# Antibody Fv design against a TraR/DksA regulator

Target, a TraR/DksA family transcriptional regulator from Desulfovibrionaceae: MNDADRDRMKRCLAEEMERCRAEIARLETTADPVAVDSAVGRLSRMDTLVNQGVSGQSLSKARRRLLLLDRALRNADYPGFGECVECGNPIPVKRLLLVPETEYCVHCAPE

Starting Fv: VH: QVQLVQSGAEVAKPGTSVKLSCKASGYTFTSFNIQWVKQRPGQGLEWIGTIRLSSGTIGYAQKFQGKATLTADKSSKTVYMHLSSLASEDSAVYYCARDRGPIGDRMAYWGQGTSVTVSS VL: DIVMTQSHLSMSTSLGDPVSITCKASQDVGNYVAWYQQKPGQSPRRLIYSDLPSHIGVPDRFTGSGAGTDFTFTISSVQAEDLAVYYCQQQKSEPLTFGGGTKLEIK

The site spanned a helical stretch of the target, including R64, L67, D70, R71, R74 and N75, and loops carrying Y78, G80 to N89, E103, Y104 and P110. Numbering runs sequentially along each chain rather than following an antibody scheme. Heavy and light residues belong to the binder, and residues with no chain label belong to the target. All structures and binding effects here were computed, not measured in a laboratory.

## Loops of both chains

Trial 1 combined heavy T28A, R98Y and I103G with light L52N, and ranked lower than the start. Neither design had a reliable pose, so contacts could not explain the difference.

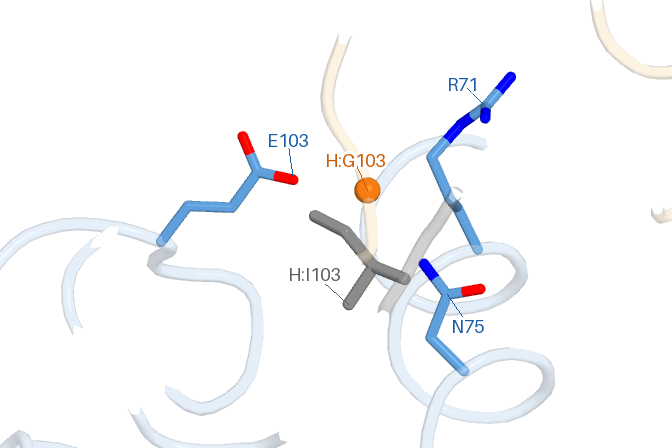
Heavy I103G near R71, N75 and E103, with the old side chain gray, the new one orange and target residues blue. Only one of the repeated predictions is pictured each time, with dashes for its possible hydrogen bonds; only those that persist from model to model count as bonds in the text.

Trial 2, heavy S31K with light N31K and S54R, was predicted to bind more tightly and became the best design so far. A credible pose appeared. Heavy K31 hydrogen-bonded to the G88 backbone, light K31 formed a salt bridge with D70, and light R54 formed one with E103 while resting against V85. Pairing with these acids may have outweighed the like charges of nearby R74 and R71.

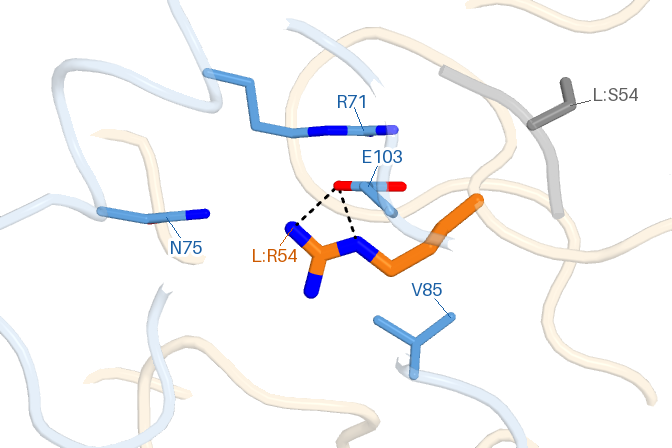
Light S54R with R71, N75, V85 and E103.

In trial 3, heavy I103P and light K31S left the ranking essentially unchanged and were not kept. The isoleucine had touched N75, Y78, G80 and F81, whereas proline touched only Y78, and serine gave up the D70 salt bridge. Those contacts were either dispensable or somehow offset.

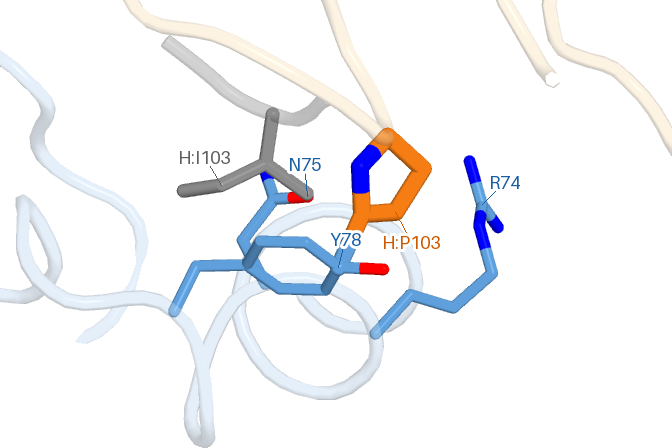
Heavy I103P with R74, N75 and Y78.

Trial 4 brought heavy R98L and D105N together with light Y49L and S50N, and was far inferior by the score. The pose became uncertain. Previously, heavy R98 had hydrogen-bonded to the V85 and E86 backbone, heavy D105 had touched V85, and light Y49 and S50 had bonded to R71 and R74 respectively. No single loss could be blamed.

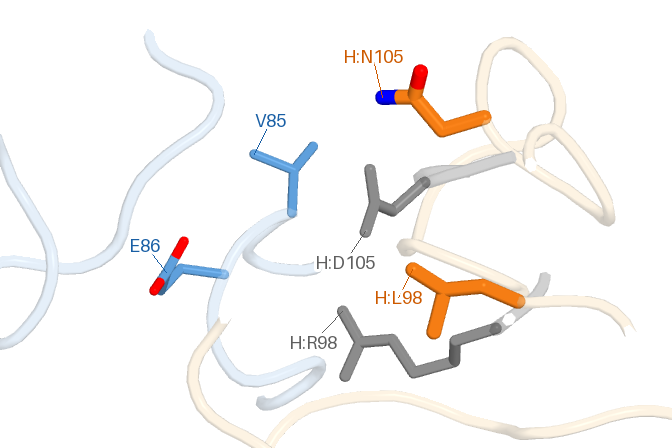
Heavy R98L and D105N with V85 and E86.

## The E83–N89 loop and the helical arginines

With heavy R100F, I103P and D105S plus light S50D, trial 5 ranked higher, and all were carried forward. Heavy F100 traded a salt bridge with E83 for packing against E83 and V85. Heavy P103 kept only the Y78 contact, and heavy S105 merely grazed V85 and E103. Light D50 turned a hydrogen bond to R74 into a salt bridge and lay against R71. An aromatic ring over the loop and an acid beside the arginines were both plausible contributors.

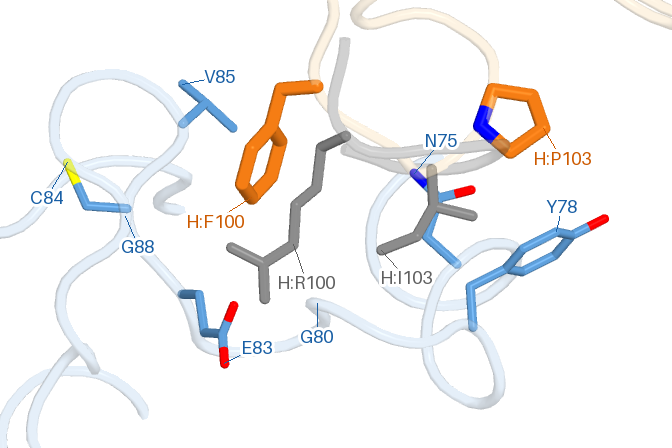
Heavy R100F and I103P with N75, Y78, G80, E83, C84, V85 and G88.

Heavy T28I and light G30D, in trial 6, were superior by the score and were retained. Where threonine had only brushed the loop, heavy I28 packed against G88 and N89 and made a backbone-to-backbone hydrogen bond with C87. The larger nonpolar side chain may have helped seat heavy CDR1. Light position 30 had no lasting contact before or after.

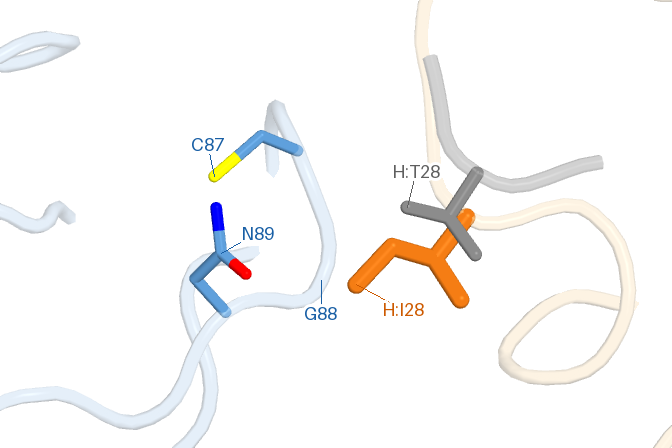
Heavy T28I with C87, G88 and N89.

Trial 7 made light L52K alone, which was predicted to bind more tightly and was adopted. Leucine had contacted L67 and L68, and lysine kept only L67. Any benefit was probably indirect: heavy S105 gained a hydrogen bond to R71, heavy V2 reached E86, and light D30 replaced light D50 as a salt-bridge partner of R74.

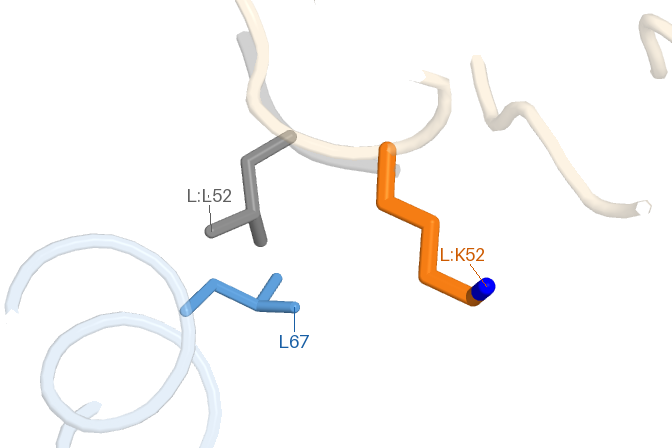
Light L52K with L67.

Light K31Y and Y32H ranked lower in trial 8. Light Y31 hydrogen-bonded to R74 but could not reproduce the D70 salt bridge, while light H32 lost the tyrosine's bond to R74. Since trial 3 had removed the same salt bridge without a net cost, its loss was not an obvious explanation.

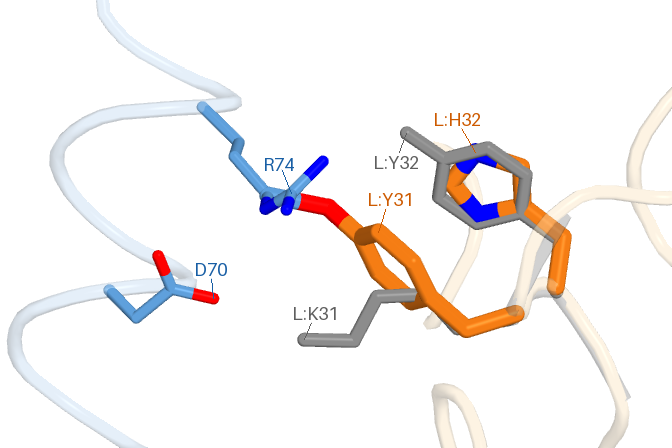
Light K31Y and Y32H with D70 and R74.

Trial 9 reverted three positions through heavy F100R and light D30G and R54S, and was predicted to bind much more weakly. Heavy R100 regained its E83 salt bridge at the expense of packing across G80, E83 and V85. Light G30 could not pair with R74, and light S54 lacked the backbone hydrogen bond that light R54 by then made to R64. The restored charge pair apparently could not cover the combined losses.

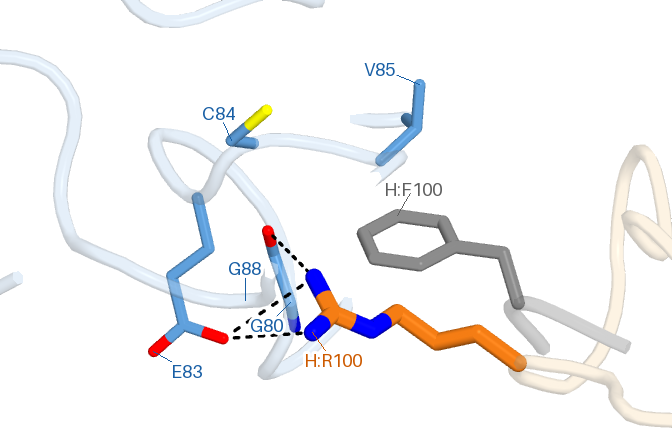
Heavy F100R with G80, E83, C84, V85 and G88.

## Heavy CDR3 and its surroundings

Trial 10 paired heavy Y109M with light Q91D and ranked higher, becoming the best design so far. Methionine gave up the tyrosine's hydrogen bond and most of its contact with E86, which now formed a salt bridge with heavy R98, perhaps because room had opened. Light position 91 stayed out of steady contact, and R74 switched back from light D30 to light D50.

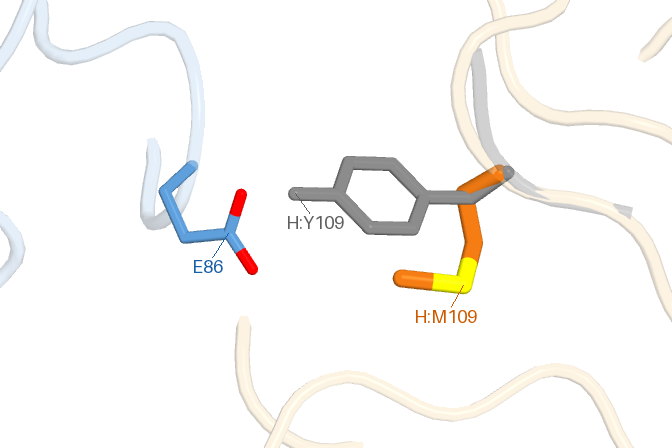
Heavy Y109M with E86.

On its own in trial 11, heavy R98L was far inferior by the score. No dependable pose remained. Leucine's side chain can neither donate hydrogen bonds to the V85 and E86 backbone nor pair with the E86 carboxylate, which suggested that the arginine anchored this loop.

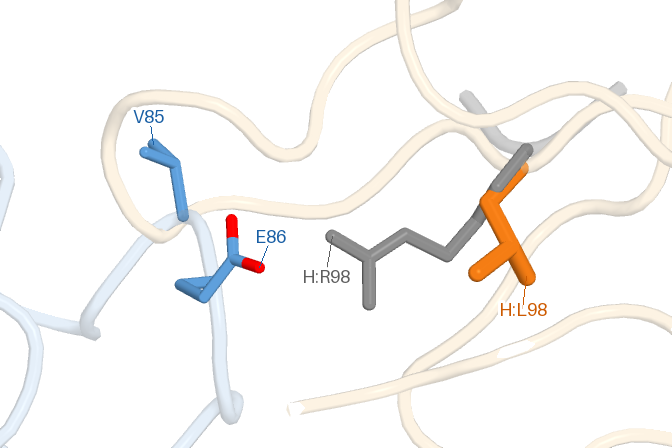
Heavy R98L, overlaid on the earlier pose, with V85 and E86.

Heavy T57S and I58T with light V33L ranked about level in trial 12 and were set aside. None of these positions engaged the target steadily in either form.

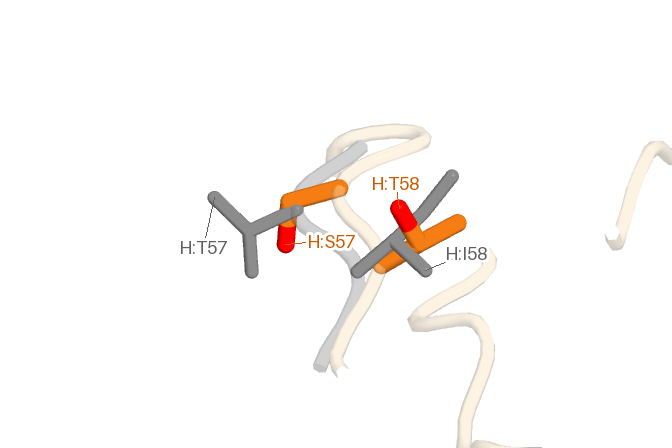
Heavy T57S and I58T, with no target residue near enough to draw.

In trial 13, heavy I34M, P102L and R106G were predicted to bind more tightly and were carried forward. Heavy L102 kept proline's contacts with N75 and Y78 and extended to G80. Heavy positions 34 and 106 made no steady contact, though glycine may have let the loop settle: heavy F100 gained packing on G80 and C84, and the heavy P103 backbone bonded to R71. Heavy R98 lost its salt bridge but kept its bonds to the target backbone.

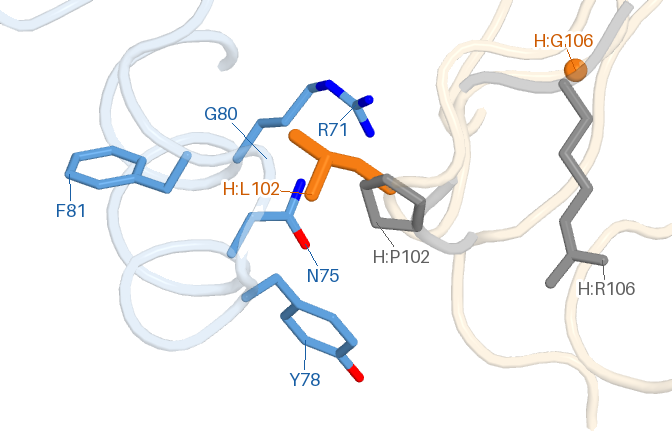
Heavy P102L with R71, N75, Y78, G80 and F81.

## Around R64, Y78 and V85

Trial 14 tested light R54Y, which ranked far lower. Tyrosine lay against R64, but the backbone hydrogen bond to it disappeared. Heavy CDR3 also lost contacts with C84, G80 and R71, so the substitution may have disturbed the seating of the whole Fv.

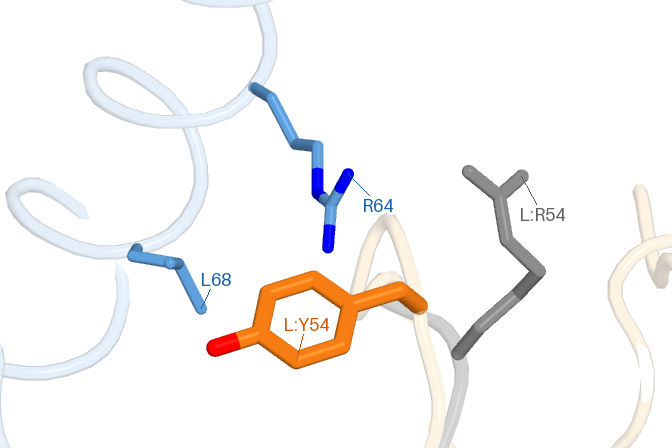
Light R54Y with R64 and L68.

Heavy F100L, the sole mutation in trial 15, was predicted to bind more weakly. Phenylalanine had covered G80, E83, C84 and V85, while leucine reached only V85. This patch seemed to need a broad ring rather than hydrophobicity alone.

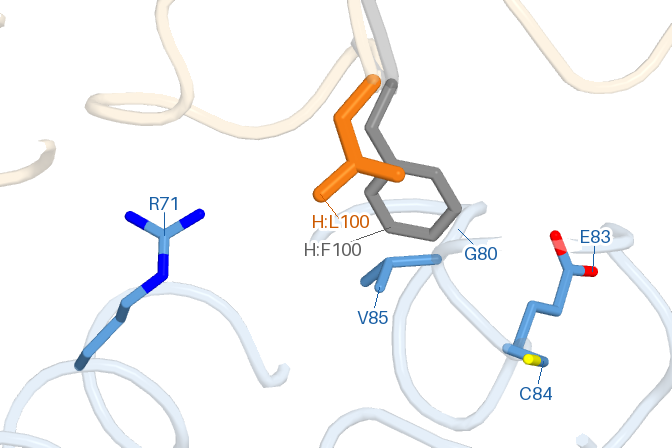
Heavy F100L with R71, G80, E83, C84 and V85.

Trial 16, heavy R98Q and P103K with light Y32F, was far inferior by the score. The shorter, neutral heavy Q98 lost its hold on the V85 and E86 backbone, and heavy CDR1 lost contacts with C87 and N89. Heavy K103 kept proline's contacts and added a backbone bond to N75, while light position 32 still only skimmed R74. Given trial 11, losing the arginine was the likeliest cause.

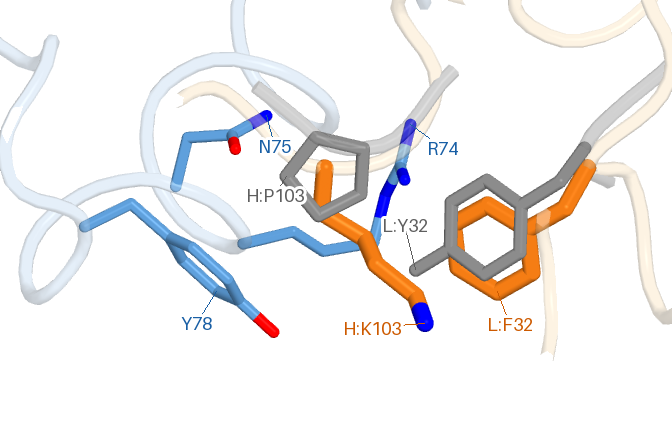
Heavy P103K and light Y32F with R74, N75 and Y78.

Heavy G26A, Y27S and F100S joined light Y49H in trial 17, which ranked much lower. The pose shifted. Heavy A26 and S27 no longer reached C87, and heavy S100 touched only V85. Light H49 hydrogen-bonded to R71 but lost the tyrosine's packing and its bond to E103. Shrinking several aromatic side chains at once probably removed too much contact surface.

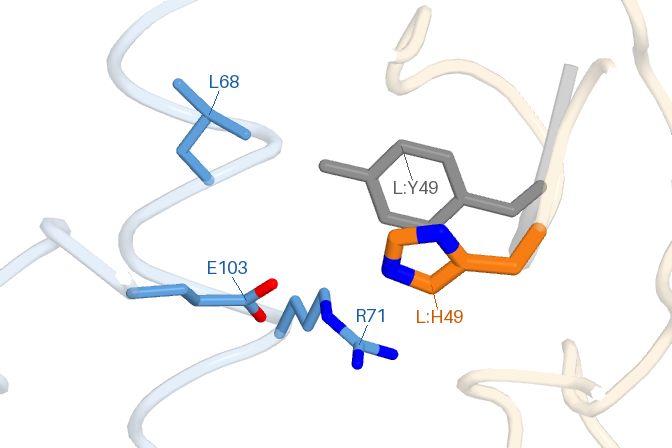
Light Y49H with L68, R71 and E103.

Trial 18 introduced heavy L102T and light D50F and was predicted to bind more weakly. Threonine gained a hydrogen bond to R71 but fell short of G80. Phenylalanine packed against R71 and R74, where aspartate had formed salt bridges with both. Light D30 and Y32 picked up R74, apparently without making up the difference.

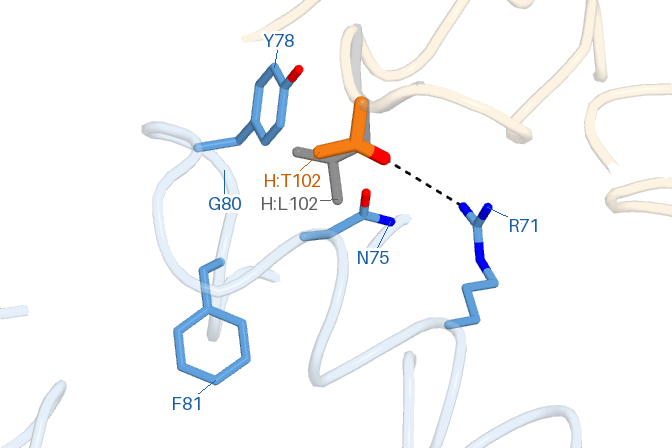
Heavy L102T with R71, N75, Y78, G80 and F81.

## The resulting interface

The best design overall came from trial 13. It ranked far higher than the start and had a confidently predicted interface.

Final Fv: VH: QVQLVQSGAEVAKPGTSVKLSCKASGYIFTKFNMQWVKQRPGQGLEWIGTIRLSSGTIGYAQKFQGKATLTADKSSKTVYMHLSSLASEDSAVYYCARDFGLPGSGMAMWGQGTSVTVSS VL: DIVMTQSHLSMSTSLGDPVSITCKASQDVDKYVAWYQQKPGQSPRRLIYDDKPRHIGVPDRFTGSGAGTDFTFTISSVQAEDLAVYYCQQDKSEPLTFGGGTKLEIK

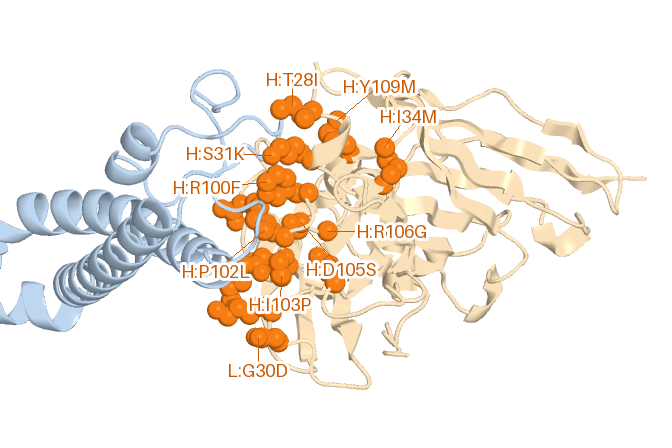
The final complex, with the target pale blue, the binder pale orange and side chains that differ from the start as orange spheres.

On the target's loops, the predictions favored arginine at heavy 98 to bond with the V85 and E86 backbone, and a broad aromatic ring at heavy 100 over G80 and E83 to V85. Both were supported by single mutations. Evidence from combined mutations also favored bulky heavy Y27 and I28 along C87 to N89, and nonpolar heavy L102 against N75, Y78 and G80.

On the helical side, the favored design placed an acid at light 50 to meet R71 and R74, and tyrosine at light 49 against R71 and E103. Lysine was preferred to leucine at light 52, and arginine to tyrosine at light 54, although direct contacts explained these preferences only partly. The predictions argued against replacing heavy R98 or light R54, shrinking the interface aromatics, or removing the acid beside the target's arginines.